Designing a nanobody against an archaeal VapC ribonuclease

The target is VapC, an RNA-cleaving enzyme, here from Archaea.

Target sequence: MKGKESKLLDSSAWLSYFFGESKKIQAMVESEQLLYTSVISLFEIKRKFLREGIKDGSAALEFIKERSIVVELDEKIAEKAAAISVQKKLHAIDALIYATAIDSNAVLITGDRDFEGIDHAVVIK

Starting nanobody sequence: EVQLVESGGGLVQPGGSLRLSCAASGRTFRIWEMAWFRQAPGQEREFVAGIDVKDGDTLYADSVRGRFTNSRDNSKNTLYLQMNSLRAEDTAVYYCAATRYIRKYLVTDPSEFQYWGQGTLVTVSS

Backbone model:
């Protein structure tokens, strides 16, 4: 379908998949569609697994890297995110992830309510 | 999709041994734990043994600890249950099961498992 080609899953979306909290995200991850992941989301997910003592955390991160294209943070994304953070009143990390999605021509898939009402972001409960 | 197929059930005398196999196929990268459950007539499914498919850590029900050994092939798509010193109360249909969701600890509640085999009958007759 035109206009819905690529998706970028943030850390909350990936965690929802691994913990079994969303059938909609499950369908996305288990499909053949192209997925992106910000390198920042790898940081957030690893930190959460370490804090919670989830021993299979490394296997989960390997899955994300195999299933999606990991997008690195560069100057272009960083500068775009700064403008987005100010204009949309998003916290720094959220703005960086959102800018990564925009730069990748992808729709941001998130469980974070801070993105409600923001263009090119879909909040999945 | 993940498919699980058990084999190796049969009739055995008390004190005997039996080895069950569970072959996993399909999208097996989704599996975090594999386990054996058993169900005797008129009873609910009972956890027997579980294994973390990523690191090989194992958990056993008290009733089988020391008699049963849960293991995986290094090629990692086949789960085995070595059952030694079998007793009449081990008679049941044995099911292979697998989880698709990550958990901090191995789980023992059947409701936590999303994939199930059709079962293989073990009869220990005295």
């Amino acid at each position: 379908m035109k206009g819905k080609e690529s998706k970028l899953l943030d850390s909350s979306a990936w965690l929802s998949y691994f913990f079994g909290e969303s059938k909609k995200i499950q369908a996305m991850v288990e499909s053949e569609q192209l997925l992106y992941t910000s390198v920042i989301s790898l940081f957030e997910i690893k930190r959460k697994f370490l804090r919670e003592g989830i021993k299979d955390g490394s296997a989960a991160l390997e899955f994300i890297k195999e299933r999606s294209i990991v997008v690195e943070l560069d100057e272009k994304i960083a500068e775009k995110a700064a403008a987005i953070s100010v204009q949309k009143k998003l916290h720094a990390i959220d703005a960086l992830i959102y800018a990564t999605a925009i730069d990748s021509n992808a729709v941001l898939i998130t469980g974070d309510r801070d993105f409600e009402g923001i263009d090119h972001a879909v909040v999945i409960k | 999709e993940v498919q699980l197929v058990e084999s190796g059930g049969g009739l055995v005398q008390p004190g005997g041994s039996l080895r069950l196999s569970c072959a996993a196929s399909g999208r097996t990268f989704r599996i975090w734990e594999m386990a054996w459950f058993r169900q005797a007539p008129g009873q609910e499914r009972e956890f027997v043994a579980g294994i973390d498919v990523k690191d090989g850590d194992t958990l056993y029900a008290d009733s089988v600890r020391g008699r049963f050994t849960n293991s995986r092939d290094n090629s990692k798509n086949t789960l085995y249950l070595q059952m030694n010193s079998l007793r009449a109360e081990d008679t049941a249909v044995y099911y292979c099961a697998a989880t698709r969701y990550i958990r901090k600890y191995l789980v023992t509640d059947p409701s936590e498992f999303q994939y199930w085999g059709q079962g293989t009958l073990v009869t220990v007759s005295s």

The site is mostly helical. Its helices present the aromatic Tyr17, Phe18, Phe19 and Phe63, the small Ala59 and Ala60, and the polar Gln26, Glu30 and Glu52. Loops add Gly20, Ser22 and the stretch from Gly53 to Asp56. Numbering is sequential along each chain and follows no antibody scheme.

All structures and outcomes here are computed, and none rests on a binding measurement. Each step edits the parent sequence, meaning the best design so far, within its binding loops CDR1, CDR2 and CDR3. The first parent is the starting nanobody, which the model cannot place reliably on the target.

1. R30Y, in CDR1, makes the nanobody far more likely to bind, by the model. A defined complex now emerges, with Tyr30 resting against the target's Tyr17, Glu30 and Phe63. This partly aromatic patch probably suits an uncharged side chain with a nonpolar surface better than it suits a flexible, charged arginine. The edit is carried forward.

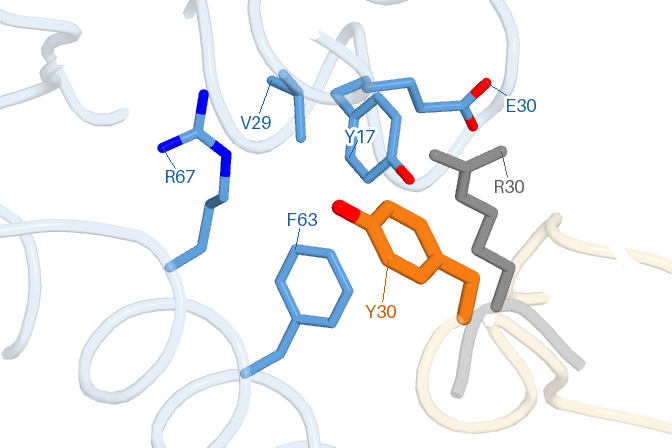
R30Y beside target Tyr17, Glu30 and Phe63, with the old side chain in gray, the new one in orange and the target's residues in blue. Only one of the repeated predictions is pictured each time, with dashes for its possible hydrogen bonds; some don't hold up in repeat predictions, and the text doesn't count them.

2. K104A, in CDR3, is predicted to be severely damaging. In the parent, Lys104 hydrogen-bonds to the backbone of target Glu52 and lies against target Ile54. With alanine, the model finds no dependable binding arrangement. A methyl group has neither lysine's reach nor its hydrogen-bonding tip, which may explain the loss. Lys104 stays.

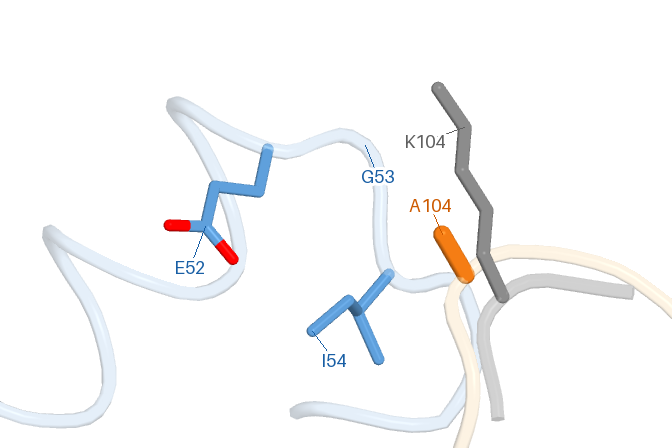
K104A beside target Glu52, Gly53 and Ile54.

3. D55L, in CDR2, scores above the parent sequence. Asp55 forms a salt bridge with target Lys55 but also sits near the negative charge of target Asp56, whereas leucine contacts both without carrying a charge. Relief of that repulsion plausibly outweighs losing the salt bridge, even though the binder's Asp52 also loses its bridge to Lys55. Leu55 is kept.

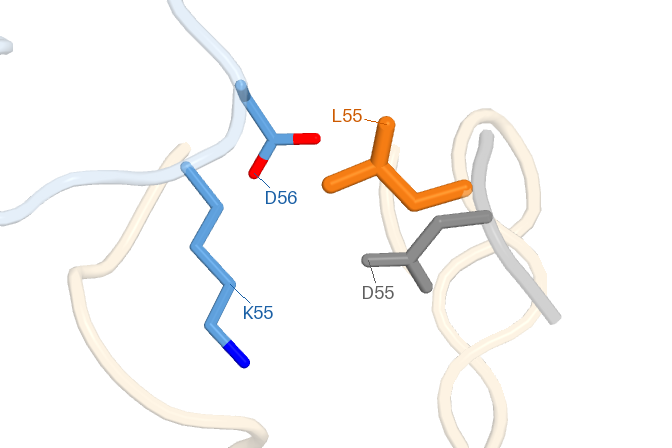
D55L beside target Lys55 and Asp56.

4. I102L, in CDR3, is computed to be unfavorable. Ile102 makes a backbone-to-backbone hydrogen bond with target Phe18 and nestles against Phe18 and Phe49. Leucine preserves all this and also reaches target Phe19, Ile54 and Asp56. The contacts do not explain the decline, but they show that touching more residues need not improve a design. Isoleucine remains.

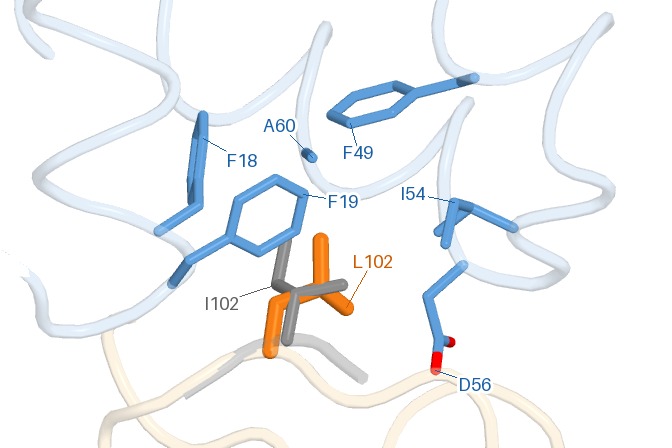
I102L among target Phe18, Phe19, Phe49, Ile54 and Asp56.

5. Y101F, in CDR3, is predicted to be tolerated, with essentially no change. Tyr101 touches target Phe19 and Gly20, while phenylalanine, the same ring without the hydroxyl, touches only Gly20. The hydroxyl thus appears dispensable. With nothing gained, the parent sequence keeps tyrosine.

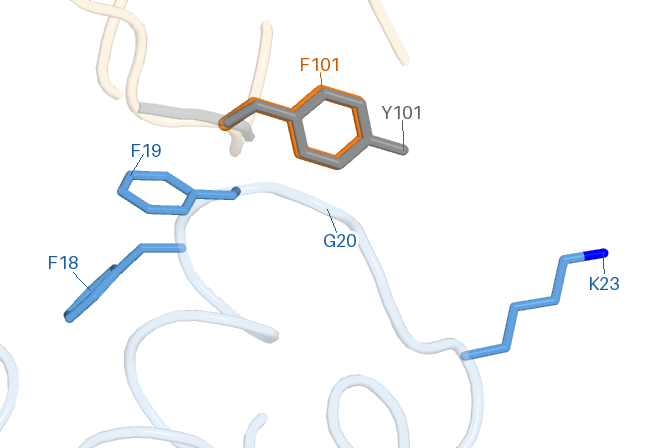
Y101F near target Phe19 and Gly20.

6. K104E scores far below the parent sequence. Lysine's hydrogen bond to the backbone of target Glu52, and its packing against Gly53 and Ile54, give way to an uncertain placement of the whole nanobody. Glutamate reverses the charge and cannot donate a hydrogen bond to a backbone carbonyl, so it is probably a poor match here. The edit is dropped.

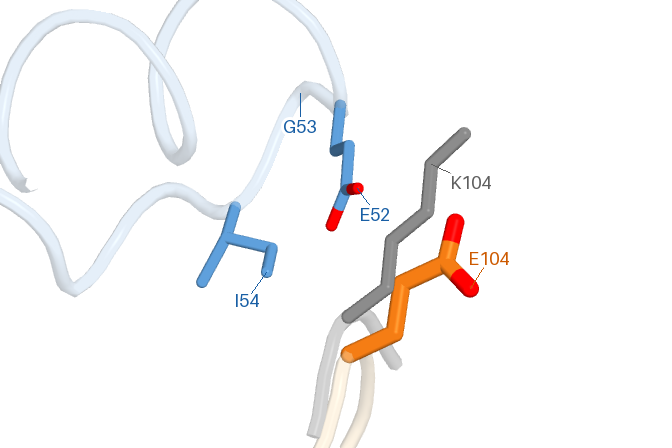
K104E next to target Glu52, Gly53 and Ile54.

7. F29E in CDR1, with R100Y and I102E in CDR3, leaves the nanobody far less likely to bind, by the model. In the parent, Phe29 lies against target Phe63 and Glu66, Arg100 hydrogen-bonds to target Gln26 and pairs with Glu30, and Ile102 meets target Phe18 and Phe49. The variant has no settled position and is discarded. Putting carboxylates against aromatic surfaces is a plausible cost, but no single edit can be blamed.

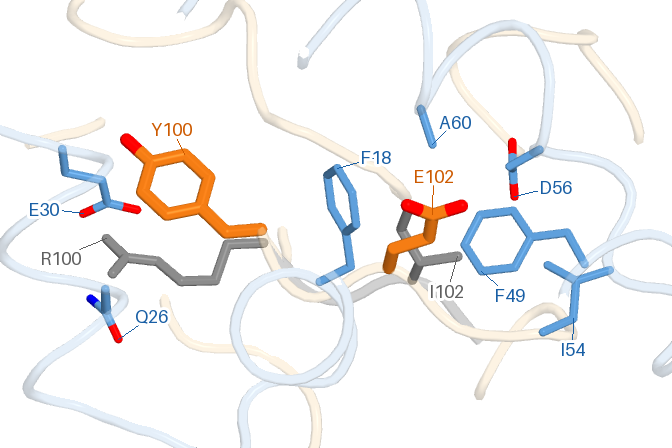
R100Y and I102E, with the variant laid onto the earlier design's pose, near target Phe18, Gln26, Glu30 and Phe49.

8. Y101H and I102P together are computed to be highly unfavorable. The parent's Tyr101 covers target Phe19 and Gly20, and Ile102 bonds to the backbone of target Phe18, but the variant yields no trustworthy complex. Proline lacks a backbone NH and restricts loop shape, so it could disrupt that pairing, although the histidine may contribute too. Neither edit is kept.

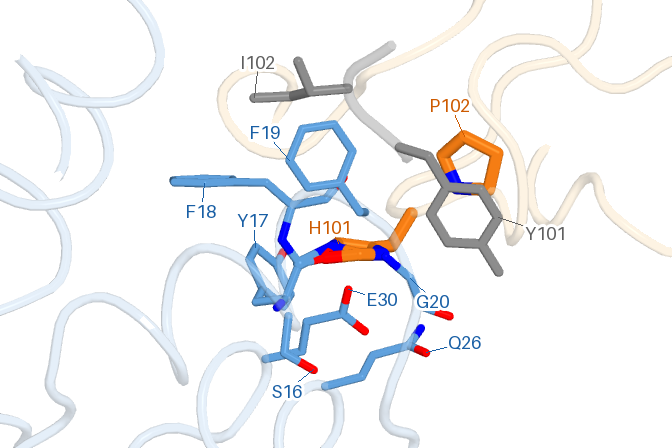
Y101H and I102P alongside target Phe18, Phe19 and Gly20.

9. K104M is predicted to be strongly damaging. Where lysine reaches target Glu52, Gly53 and Ile54, methionine leaves the nanobody without a reliable placement. Since methionine is also long and flexible, length alone seems insufficient. Alanine, glutamate and methionine all lack the positive, hydrogen-bond-donating tip, which suggests that it matters in these parents. Lysine is retained.

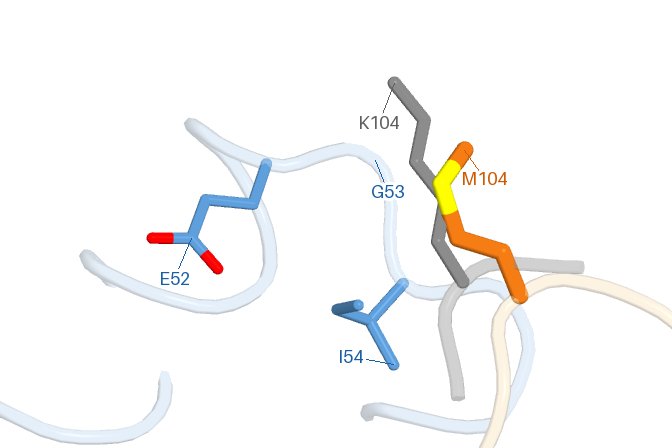
K104M facing target Glu52, Gly53 and Ile54.

10. F29S with Y101F is predicted to be advantageous. Phe29 lies against target Phe63 and Glu66, whereas serine only grazes Phe63. Phe101 keeps the contact with target Gly20 and gives up Phe19. Meanwhile the binder's Arg100 gains packing against target Tyr17 and a hydrogen bond to its backbone. Because Y101F alone is neutral in this same parent, the gain seems to come from F29S or the combination, perhaps by letting the loops settle differently. Both edits go forward.

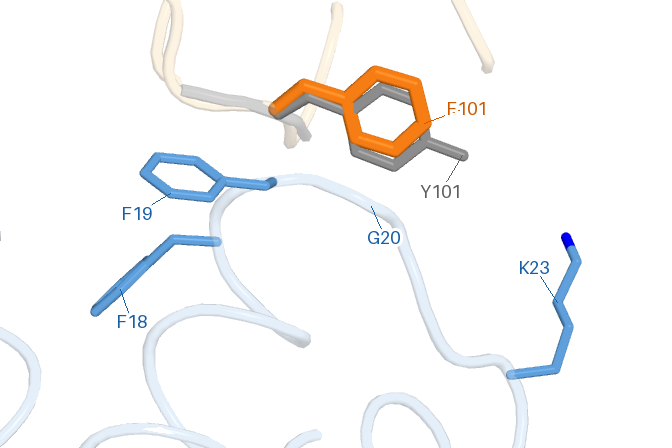
Y101F with target Phe18, Phe19, Gly20 and Lys23.

11. R27H and Y30G in CDR1, together with R100G, score far below the parent sequence. Arg27 hydrogen-bonds to the backbone of target Glu30, Tyr30 covers target Tyr17, Glu30 and Phe63, and Arg100 bonds to target Tyr17 and Gln26. After the edits, no convincing complex forms in the model. The glycines remove side chains and probably loosen both loops, though the effects cannot be separated. The parent stands.

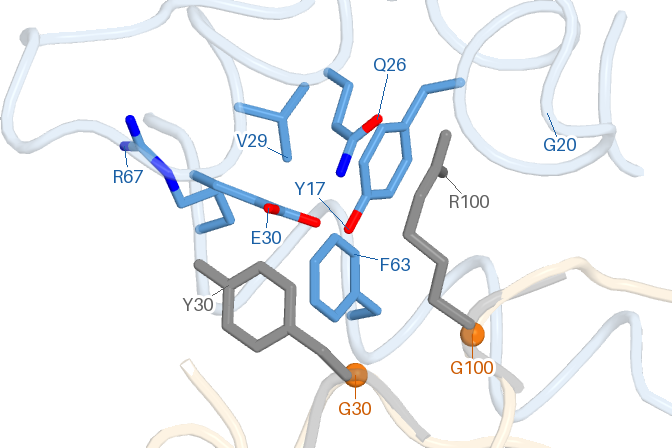
R100G and Y30G, with the variant superimposed on the earlier design's pose, near target Tyr17, Gln26, Glu30 and Phe63.

12. R27Q with R100N is computed to be very unfavorable. Gln27 retains the hydrogen bond to the backbone of target Glu30 but loses the packing there. Asn100 bonds to Glu30 in place of arginine's contacts with target Tyr17 and Gln26, and the binder's Lys104 loses touch with target Gly53. The shorter, neutral amides still form hydrogen bonds, so the missing quality may be reach or positive charge at either position. Both arginines stay.

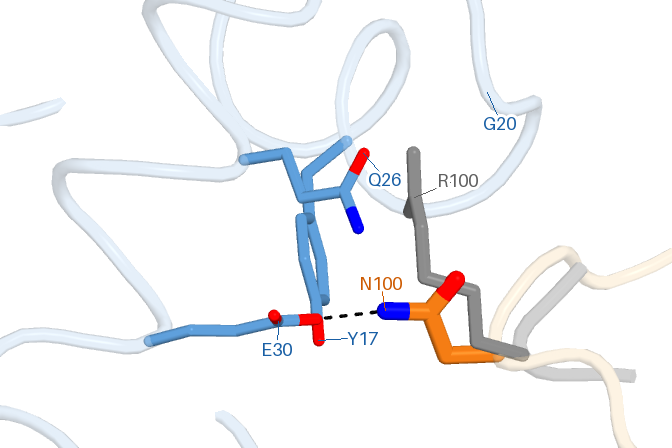
R100N near target Tyr17, Gln26 and Glu30.

13. Y30F, R100K and the CDR3 edit Y115R score about level with the parent sequence. Phe30 keeps tyrosine's contacts and adds target Val29. Lys100 exchanges arginine's bonds to target Tyr17 and Gln26 for a salt bridge with Glu30, while the binder's Phe101 picks up Gln26. Position 115 has no lasting contact before or after. These edits preserve the ring at 30 and the charge at 100, which may be why the set is tolerated, but none is adopted.

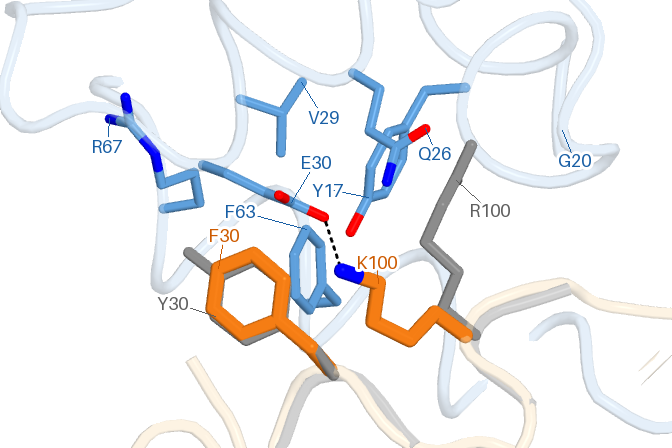
Y30F and R100K among target Tyr17, Gln26, Val29, Glu30 and Phe63.

14. Y30V, with D52R in CDR2 and Y105D in CDR3, makes the nanobody more likely to bind, by the model. Val30 keeps only target Phe63 from tyrosine's contacts. Asp52 sits near the like charge of target Asp56, whereas Arg52 forms a salt bridge with it and lies against both Asp56 and Lys55, despite the latter's positive charge. Position 105 has no stable contact either way, and the binder's Lys104 loses its hold on target Glu52 and Gly53. Turning repulsion from Asp56 into attraction is a reasonable explanation, though no variant isolates it. All three edits are carried forward.

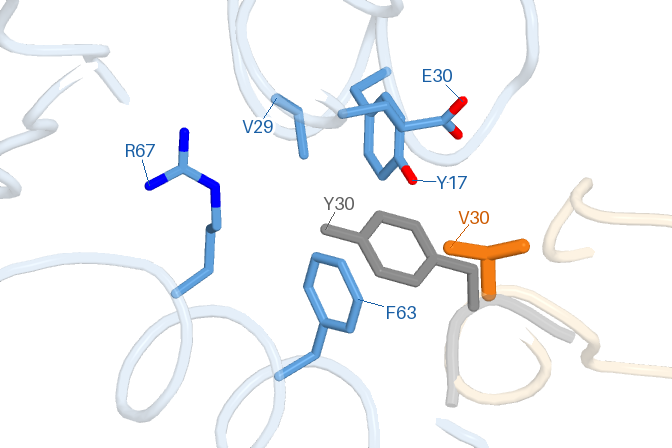
Y30V beside target Tyr17, Glu30 and Phe63.

15. W32V, in CDR1, is predicted to be severely damaging. Trp32 spans target Phe18, Asp56, Ala59 and Ala60, while valine reaches only Asp56. Elsewhere, the binder's Ser29 gains a hydrogen bond to target Glu66. Its Arg27 gains one to the backbone of target Val29, but loses packing against Glu30 and approaches the positive Arg67. The broad indole ring probably covers the surface over the small alanines as valine cannot. Tryptophan stays.

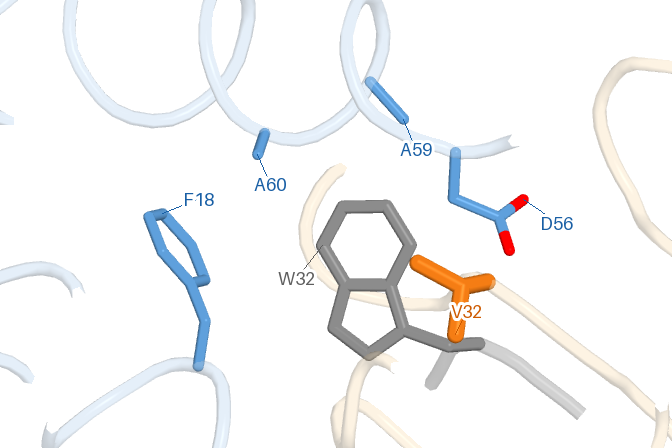
W32V against target Phe18, Asp56, Ala59 and Ala60.

16. R27N, R52S and R100K leave the design far less likely to bind, by the model. Asn27 loses arginine's hold on target Glu30, and Ser52 merely brushes target Asp56, without the salt bridge. Lys100 again trades target Tyr17 and Gln26 for Glu30. Since R100K is tolerated in step 13, suspicion leans toward positions 27 and 52, although the accompanying edits and the parent differ. The set is rejected.

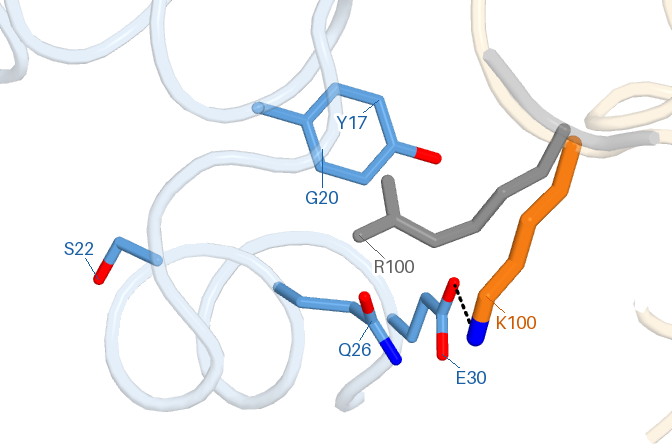
R100K near target Tyr17, Gln26 and Glu30.

17. W32F with the CDR3 edit P110E scores far below the parent sequence. Phe32 retains target Phe18, Ala59 and Ala60 but misses Asp56. The binder's Ser29 gains a hydrogen bond to target Glu66, Val30 reaches target Tyr17, and Arg27 again nears target Arg67. The resemblance to step 15 suggests that the smaller ring is inadequate. However, although position 110 makes no persistent contact in either design, replacing its proline could alter CDR3. Neither edit is kept.

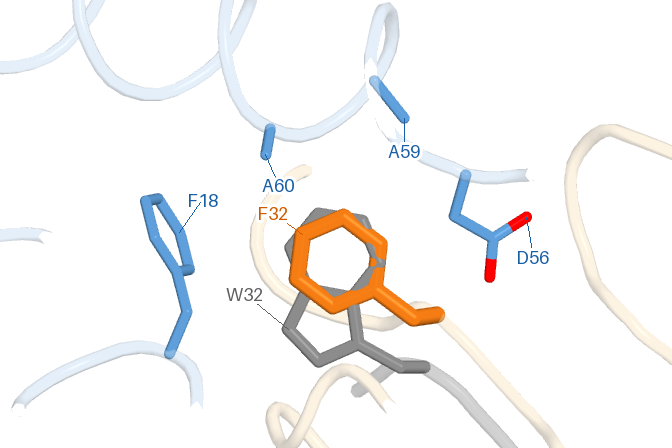
W32F against target Phe18, Asp56, Ala59 and Ala60.

The best design overall comes from step 14 and is far more likely to bind, by the model, than the starting nanobody. Relative to the start, it carries F29S, R30V, D52R, D55L, Y101F and Y105D, and its interface is predicted with confidence.

Final sequence: EVQLVESGGGLVQPGGSLRLSCAASGRTSVIWEMAWFRQAPGQEREFVAGIRVKLGDTLYADSVRGRFTNSRDNSKNTLYLQMNSLRAEDTAVYYCAATRFIRKDLVTDPSEFQYWGQGTLVTVSS

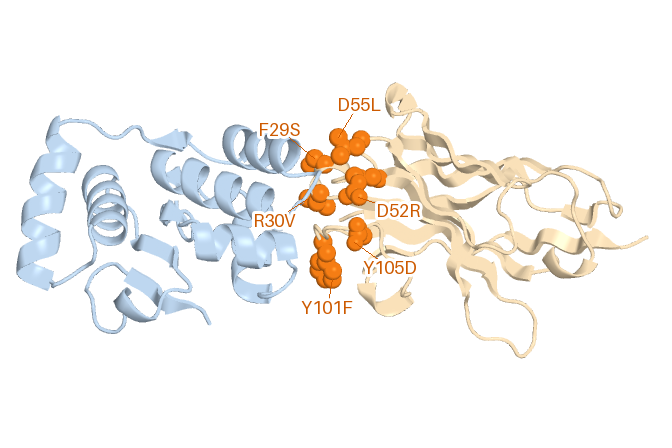
The whole final complex, with the target in pale blue, the binder in pale orange and the side chains that differ from the start as orange spheres.

Against this target, the predictions favor nonpolar packing on the aromatic and alanine surfaces, accompanied by long, positive side chains. In CDR1, that means tryptophan at 32, across target Phe18, Asp56, Ala59 and Ala60, and an uncharged packing residue at 30, against target Phe63. Tyrosine serves at 30, as do phenylalanine and valine in combination with other edits. Position 29 can be small, while Arg27 holds the backbone of target Glu30.

In CDR2, the predictions favor keeping acidic residues away from target Asp56. The best design has leucine at 55 and arginine at 52, with its Lys54 resting against target Ala59.

In CDR3, they favor a long, positive residue at 100, where arginine bonds to target Tyr17 and Gln26, and phenylalanine or tyrosine at 101, over target Gly20. Isoleucine is preferred at 102, which pairs with the backbone of target Phe18. Arg103, never edited, bonds to the backbone of target Phe19. Lysine is preferred at 104 over every replacement tried, although it is not among the final contacts, so its role remains uncertain.

The predictions argue against shrinking Trp32, replacing Lys104 or even swapping Ile102 for leucine. They also disfavor every combination tried that exchanges the interface arginines at 27, 52 or 100 for neutral residues.